# Reading a nanobody interface on immunity protein 53

The residue that gives this site its character is a lysine near the end of the target's chain, with a second lysine right beside it. Both carry positive charge, and around them lie greasy side chains and exposed stretches of backbone. A good partner has to satisfy all three.

The target is immunity protein 53 of a polymorphic toxin system, from Bacteroidota; the sequence may be one domain of it. Immunity proteins of this kind protect a bacterium from its own toxins. The binder is a nanobody, a single antibody domain that makes contact mostly through three loops, CDR1, CDR2 and CDR3. Nobody has measured binding here: every structure and every effect below comes from a structure prediction model.

Target sequence: MKIFISPLAKPDWAVDKDVFIEALRTNWKEVIINKIEDESRKYSFTWSITQNDKDVLEGKLDKDGSTFVLESEDYLLLYKCSLYCREFMPSTAHIIFYDENYSFNLELNDKLSKKDFIDVL

Starting nanobody: DVQLVESGGGLVQPGGSLRLSCAASGDTSGILLRGWYRQAPGKQRELVATIYPKGPANYADSVKGRFTISRDNAKNTVYLQMNSLRPEDTAVYYCNALSEGPLGENINYWGQGTLVTVSS

Structure prediction before any mutation:
Amino acid sequence: MKIFISPLAKPDWAVDKDVFIEALRTNWKEVIINKIEDESRKYSFTWSITQNDKDVLEGKLDKDGSTFVLESEDYLLLYKCSLYCREFMPSTAHIIFYDENYSFNLELNDKLSKKDFIDVL
Amino acid sequence: DVQLVESGGGLVQPGGSLRLSCAASGDTSGILLRGWYRQAPGKQRELVATIYPKGPANYADSVKGRFTISRDNAKNTVYLQMNSLRPEDTAVYYCNALSEGPLGENINYWGQGTLVTVSS
């Protein structure tokens, strides 16, 4: 499943990528991070979480610092990483998650249960 | 609070096929994920396959391409189709449901197990 996590409206803020990257290294034991120096590219960096030498989740942050893209077949990990990404956005922002086809969209906040998240995917 | 009942185990020759079934009853509203595990004599219980409510399915490497997990949501039933069976697939097969409790905690429910023996 590939999902997008972004503000409902154009934000006046951006995720601090250096803070987020440092937090990834601290809180995720098997993470690989790739910075993208080409400013013409859509994303500023990517990361991968591995388990038993296998990539189980891939993440990206857009160059504007407002949209995360997550991809995983492990939906419990996808939920955990989604809430983790949400923590780096203002608590007052209206953040949604949705798929490529916009077949669902739902608010992402600390009140969203695992059941509510998994059932829409 | 959730009861799981397996069926479909038995004795089969190498290369044969079996289909396991797991019916769920009780309060199934909190179930996040359904799965199959197995335990061979003297070994730890290991994951075989899992499935989410709308898919996808995930498999242990040892069974990929041979086993298929599926679900019938109307019957609250999960299936494991086992093809190209090998002697090393001999184990007690347990179905599992992972549920979210009222405080967001993870609760695992287990069936009683069904024996699969693959022998010539």

Numbering simply runs along each chain as shown. The two lysines are the target's K114 and K115. In the starting model, CDR3 reaches K114 through the binder's E100, G104 and N106. CDR1 meets K115 through the backbone of S29 and I31, while L32 lies against K114, K115 and the target's I118. CDR2 covers the target's Y75 and I118 with Y52, P53 and P56, and the binder's K54 hydrogen-bonds to the backbone of the target's D119. Off to the side, the binder's framework residue D61 pairs with the target's own K54.

The "parent" is always the best design so far, and each variant is compared with it.

## CDR2 against Y75, and N106 in CDR3

Consequence of Y52I and N58Y, made together in CDR2: strongly weakened binding, as predicted. In the parent, Y52 hydrogen-bonds to the backbone of the target's Y75 and rests against Y75 and I118, while N58 only grazes the target's E73. The model cannot place the variant with confidence, so there are no new contacts to read. Isoleucine lacks the hydroxyl and the ring of tyrosine, which may matter, but the pair of edits doesn't say which one does the harm. The parent stays.

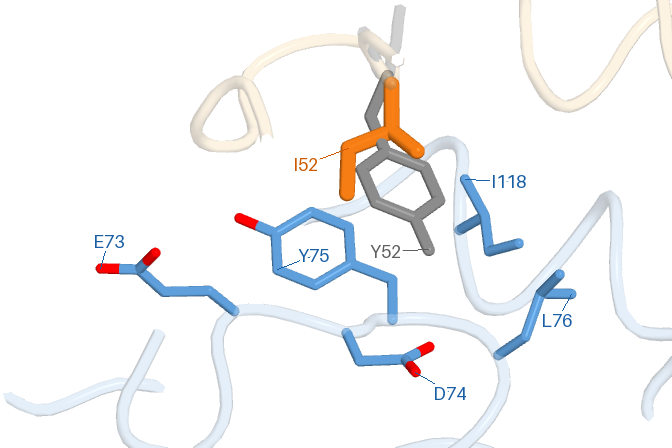
Y52I laid onto the earlier design's pose near the target's E73, D74, Y75, L76 and I118, with the old side chain gray, the new one orange and the target's residues blue. Here and below, any dashes link polar atoms that lie close in one sampled model; only those that persist from model to model count as bonds in the text.

Per the model, N106Q in CDR3 probably lowers affinity for the target, by a plain margin. N106 hydrogen-bonds to the target's K114. Glutamine carries the same amide on a longer chain, yet it makes only glancing contact with L76 and K114, and the hydrogen bond is gone. The extra length probably puts the amide in the wrong place. Elsewhere the binder's E100 gains a salt bridge with K114, and the binder's K54 trades its bond to the D119 backbone for contact with L121, but these shifts don't rescue the variant. The parent is kept.

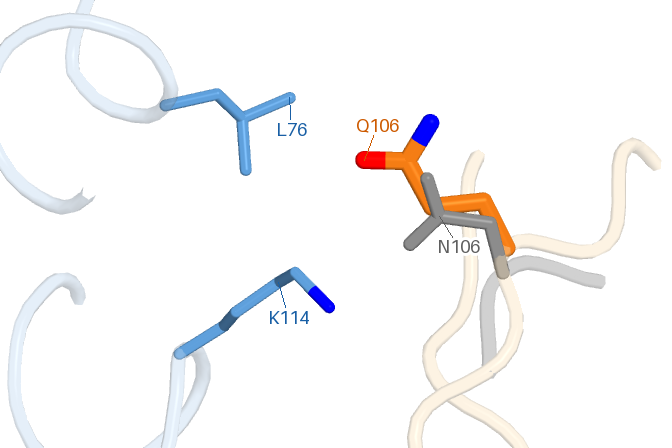
N106Q beside the target's L76 and K114.

annotation // Y52F // probably a much worse binder. This edit is a clean one: phenylalanine keeps the aromatic ring of Y52 and removes only the hydroxyl. Without it, the side chain can no longer hydrogen-bond to the Y75 backbone, and the model loses its confident placement of the complex. The likely inference is that the ring alone is not enough at this CDR2 position. The parent is unchanged.

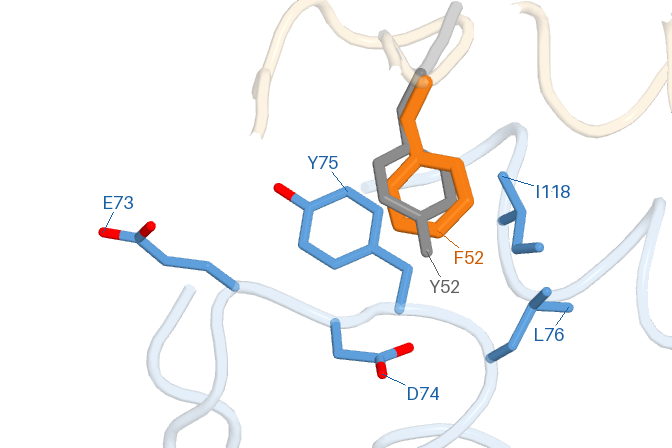
Y52F laid onto the earlier design's pose near the target's E73, D74, Y75, L76 and I118.

## CDR3 over the lysines, with L32 and P53 nearby

G104K, when placed in the parent, favorably shifts predicted binding to the target, by a plain margin. Glycine at this CDR3 position has no side chain and meets the target only through a backbone hydrogen bond to K114. Lysine keeps that bond and adds a side chain that hydrogen-bonds to the backbone of the target's K111 and lies against S113. In the same model, the binder's E100 gains a hydrogen bond to S113 and a salt bridge with K114. A long, polar side chain probably helps by reaching a surface that glycine cannot. This variant becomes the parent.

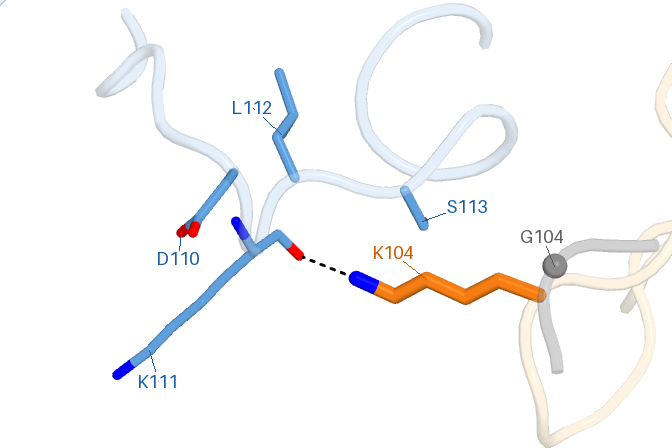
G104K near the target's D110, K111, L112 and S113.

Consequence of L32Q in CDR1 and E100W in CDR3, made together: much weaker binding, as predicted. L32 covers K114, K115 and I118 with a greasy side chain. E100 is the binder's negative partner for K114: it forms a salt bridge with that lysine and hydrogen-bonds to S113 and to the backbone of K114 and K115. The variant gets no trustworthy pose. One edit swaps a nonpolar side chain for a polar one, and the other removes a negative charge; either could be costly, and this result cannot separate them. The parent carries on.

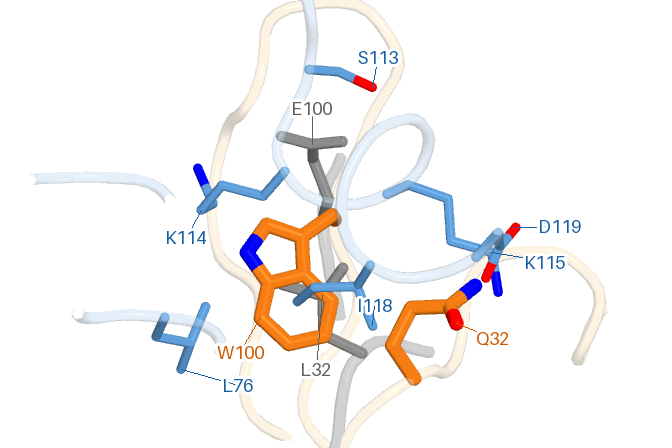
L32Q and E100W laid onto the earlier design's pose near the target's L76, S113, K114, K115, I118 and D119.

Per the model, P53Y in CDR2 probably lowers affinity for the target, and by a lot. P53 is a small, nonpolar residue resting on the target's I118. Tyrosine is far bulkier, and the model no longer settles on a reliable pose. Lack of room is a reasonable guess, though without a dependable new structure it remains one. The parent holds its place.

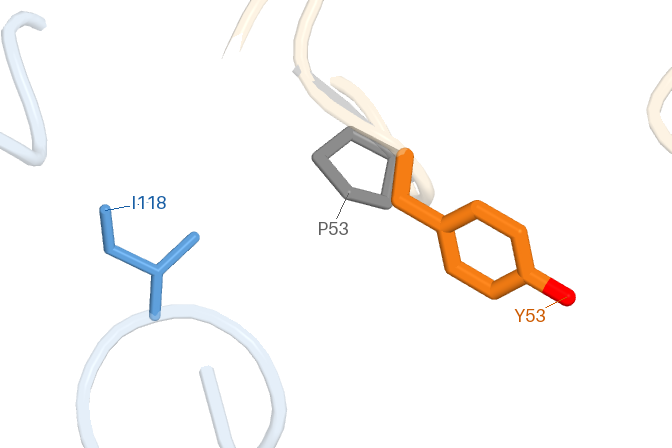
P53Y near the target's I118.

## The CDR2 edge along E73 and D74

annotation // P56G // probably a better binder, by a plain margin. In the parent, P56 lies against the target's E73 and Y75, and glycine keeps only a light touch on Y75. The rest of CDR2 changes its contacts. The binder's K54 now hydrogen-bonds to the backbone of V120 and lies against it, giving up its bond to the D119 backbone. N58 picks up a hydrogen bond to the backbone of E73. Y52 loses a bond to the L76 backbone and its contact with I118. With gains and losses on both sides, the contacts don't fully explain the improvement; the smaller residue may simply let the loop settle differently. P56G is carried forward.

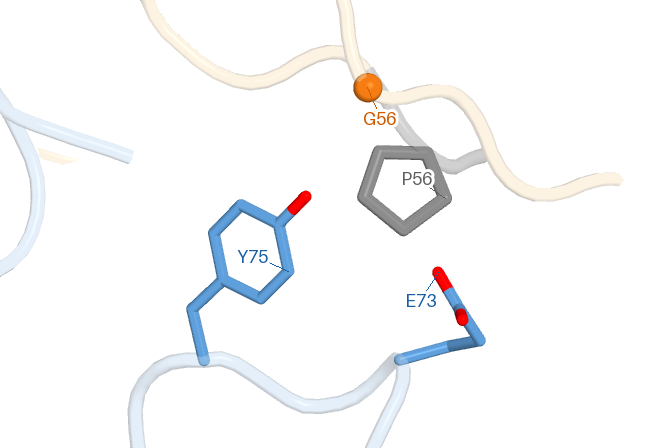
P56G near the target's E73 and Y75.

N58M in CDR2 and N108D in CDR3, when placed together in the parent, favorably shift predicted binding to the target, again by a plain margin. N58 hydrogen-bonds to the E73 backbone; M58 gives up that bond and lays a longer, nonpolar side chain across E73 and D74. Position 108 has no steady contact with the target before or after. Elsewhere, the S29 backbone bonds to K115, L33 reaches L76, and Y52 bonds to the E73 backbone, while L32 loses I118. Broader contact from methionine is a plausible reason, but the two edits arrived together. Both enter the new parent.

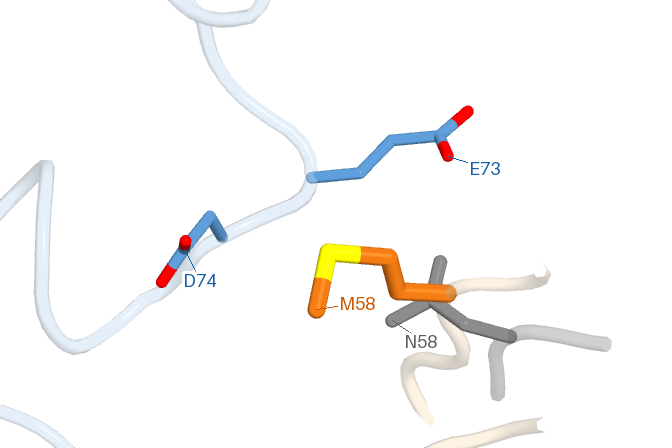
N58M near the target's E73 and D74.

Consequence of M58W in CDR2 and E100Y in CDR3, made together: much weaker binding, as predicted. M58 covers E73 and D74, and E100 holds K114 by charge and hydrogen bonds. Neither replacement can be placed with confidence. Tyrosine has no negative charge to offer K114, which fits the loss, but tryptophan's bulk at 58 could be as much to blame. The parent remains.

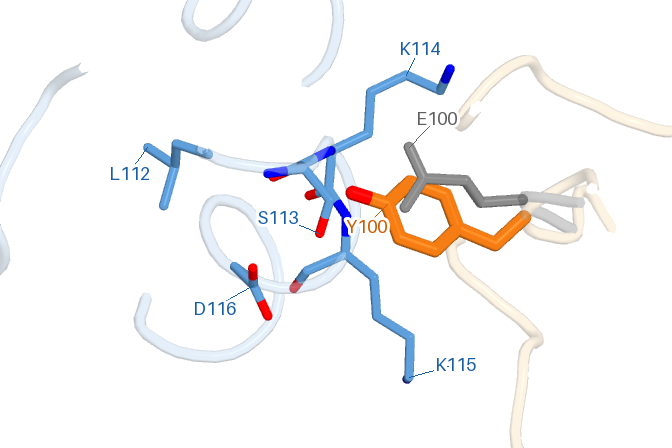
E100Y laid onto the earlier design's pose near the target's L112, S113, K114, K115 and D116.

Per the model, M58N probably lowers affinity for the target, by a plain margin. This edit restores the original asparagine while D108 stays in place, so it isolates position 58. The hydrogen bond to the E73 backbone returns, and L32 again meets I118. What goes is the methionine's contact with E73 and D74, along with the S29, L33 and Y52 contacts that had come with it. In this setting, the nonpolar side chain appears to be worth more than the single hydrogen bond. M58 stays in the parent.

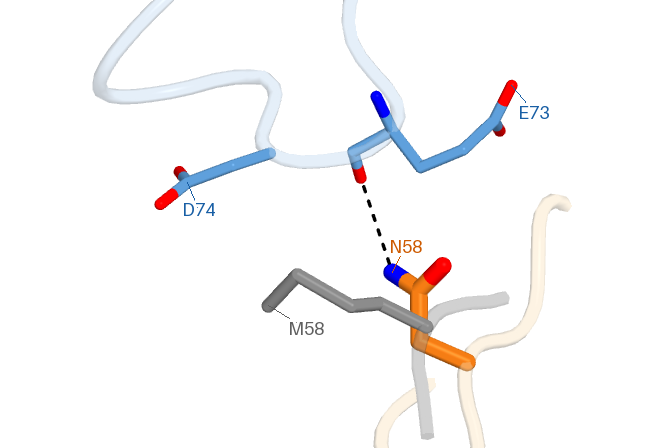
M58N near the target's E73 and D74.

annotation // Y52W // probably a much worse binder. In the current parent, Y52 hydrogen-bonds to the backbone of both E73 and Y75 and lies against the Y75 ring. Tryptophan is aromatic too, but it is larger and has no hydroxyl, and the model finds no dependable pose for it. Like Y52F, this suggests that an aromatic ring by itself does not meet the need here. The parent is retained.

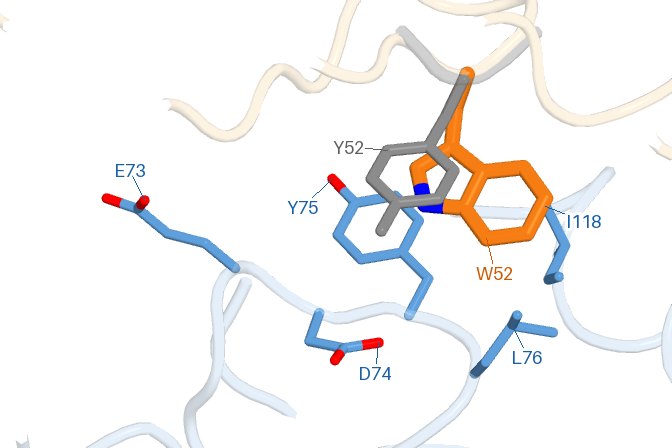
Y52W laid onto the earlier design's pose near the target's E73, D74, Y75, L76 and I118.

A57L, when placed in the parent, leaves predicted binding to the target about where it was. A57 sits in CDR2 and only brushes E73, and so does the larger L57. Added nonpolar bulk that finds no new surface would be expected to do little. The parent stays as it is.

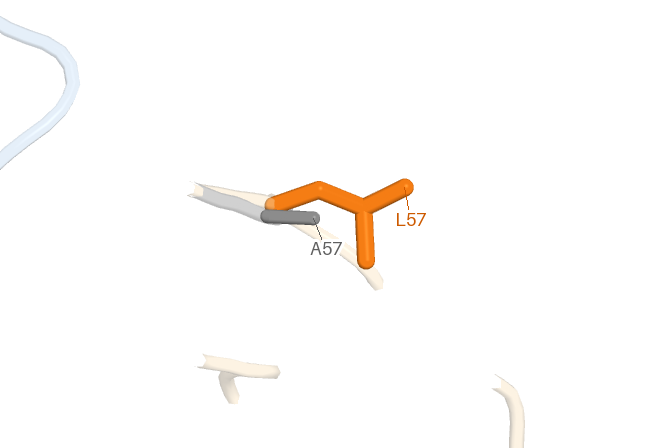
A57L in CDR2, where no target residue is close enough to be drawn.

## CDR1 alongside K115

Consequence of S29I: much weaker binding, as predicted. S29 meets the target's K115 through its backbone, not its side chain, so the contact list alone does not explain so large a loss. Isoleucine is bulkier and nonpolar, and it may disturb the loop, but the variant has no reliable pose in which to check. The parent continues.

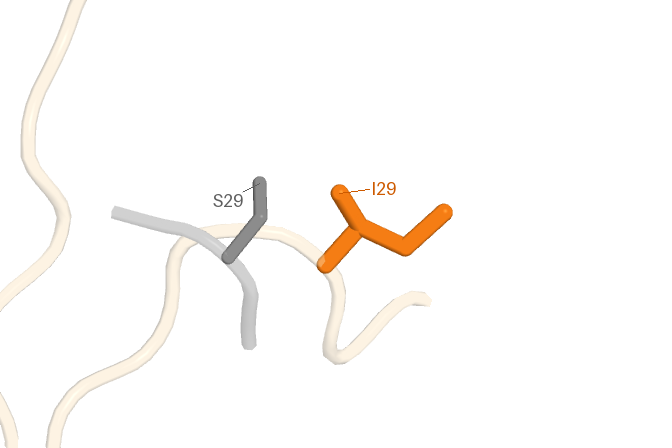
S29I laid onto the earlier design's pose, with no target residue close enough to be drawn.

Per the model, G30Q probably does not alter affinity for the target. G30 has only slight contact with K115, whereas Q30 lies firmly against it. That added contact brings no predicted gain, a useful reminder that more touching is not always stronger binding. The parent is not replaced.

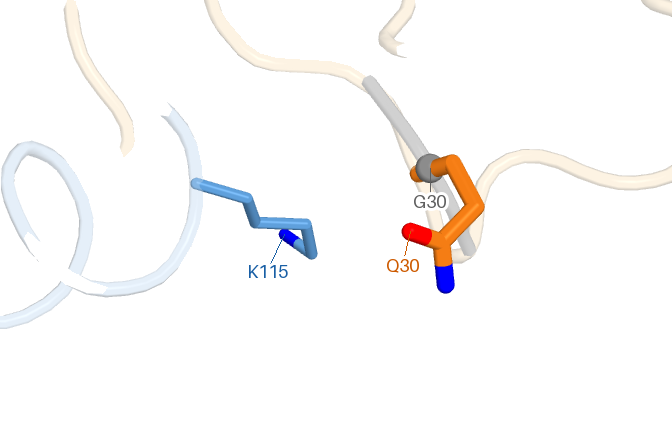
G30Q near the target's K115.

## E100 at K114, and Y52 at Y75

annotation // E100N // probably a worse binder, by a plain margin. Here position 100 in CDR3 changes alone. E100 has a salt bridge with K114, a hydrogen bond to S113, and others to the backbone of K114 and K115. N100 is shorter and uncharged, and it keeps only faint contact with the two lysines. The binder's K104 also loses its contact with S113 and its backbone bond to K114. Losing the negative charge opposite a lysine is the simplest explanation. E100 remains in the parent.

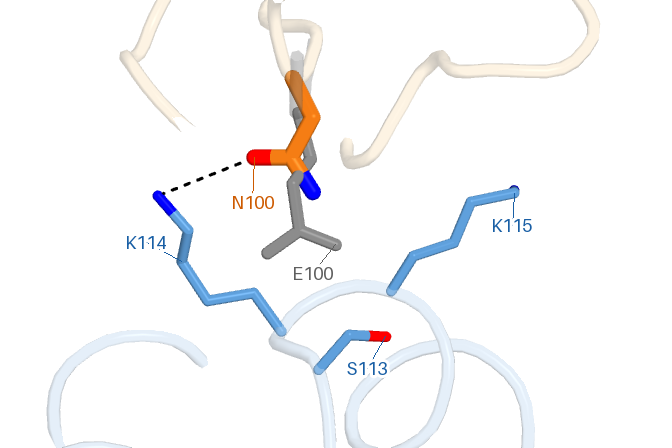
E100N near the target's S113, K114 and K115.

Y52T, when placed in the parent, unfavorably shifts predicted binding to the target, by a large margin. Threonine has a hydroxyl but no ring and much less reach, so it probably cannot replace tyrosine's bonds to the E73 and Y75 backbone or its contact with the Y75 side chain. The model offers no pose to rely on. The parent stands.

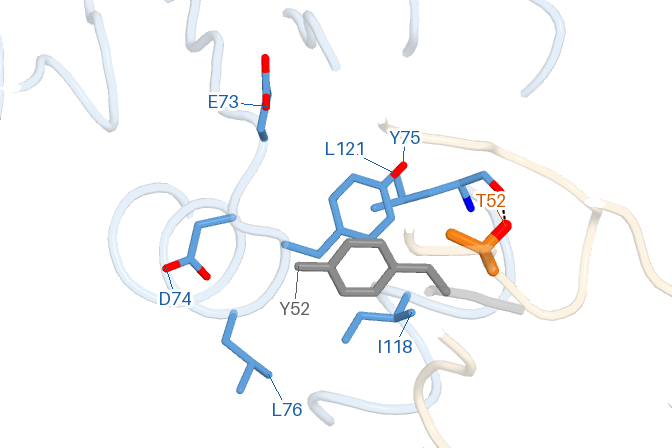
Y52T near the target's E73, D74, Y75, L76, I118 and L121.

Consequence of Y52W and A57G, made together in CDR2: much weaker binding, as predicted. Y52 is again the residue bonded to the E73 and Y75 backbone, and A57 the one that only brushes E73. Y52W alone is already predicted to be very damaging, so this result says little about A57G, except that it does not rescue the tryptophan. The parent is unchanged.

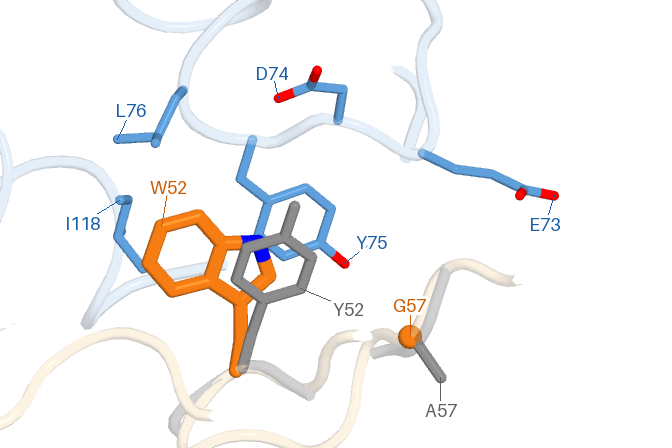
Y52W and A57G laid onto the earlier design's pose near the target's E73, D74, Y75, L76 and I118.

## The final complex and what the site asks for

The best design overall is the parent that carries G104K, P56G, N58M and N108D. It is predicted to be far better than the starting nanobody, and its modelled interface is a confident one.

Final nanobody: DVQLVESGGGLVQPGGSLRLSCAASGDTSGILLRGWYRQAPGKQRELVATIYPKGGAMYADSVKGRFTISRDNAKNTVYLQMNSLRPEDTAVYYCNALSEGPLKENIDYWGQGTLVTVSS

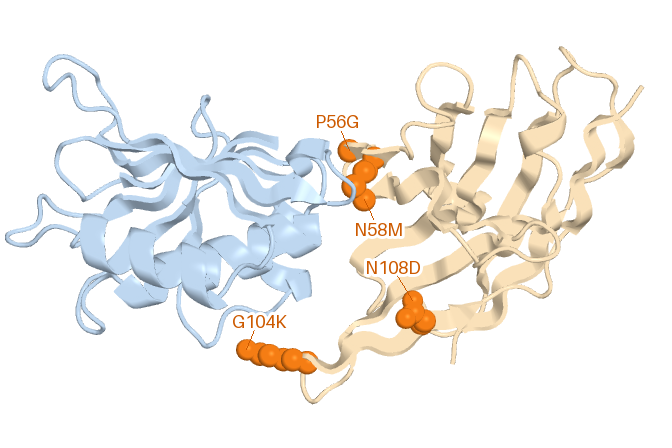
The whole final complex, with the target pale blue, the binder pale orange, and the side chains that differ from the start shown as orange spheres.

The predictions favor a binder that answers each part of this surface in kind. At position 100, K114 favors a negative side chain: asparagine alone does worse, and the tryptophan and tyrosine variants, though each came with a second edit, agree. N106 should keep its length as well as its amide. At 104, a lysine that reaches the K111 backbone is favored over glycine.

Position 52 is the strictest. Phenylalanine, tryptophan and threonine each fail in the model when tried alone, and isoleucine fails alongside another edit, so tyrosine's ring and hydroxyl seem to be needed together. At 58, methionine is favored over asparagine; tyrosine and tryptophan appear only in failing pairs, so their own effects are unknown. Glycine is favored over proline at 56, while 53 should stay small.

In CDR1, S29 is best left alone, even though its recorded contact is through the backbone. L32 probably suits its nonpolar surroundings, but its only test was shared with E100W. Positions 30 and 57 tolerate the single changes tried, without reward. The contribution of N108D was never isolated. Above all, avoid removing the negative charge facing K114, trimming or swapping Y52, and adding bulk at P53.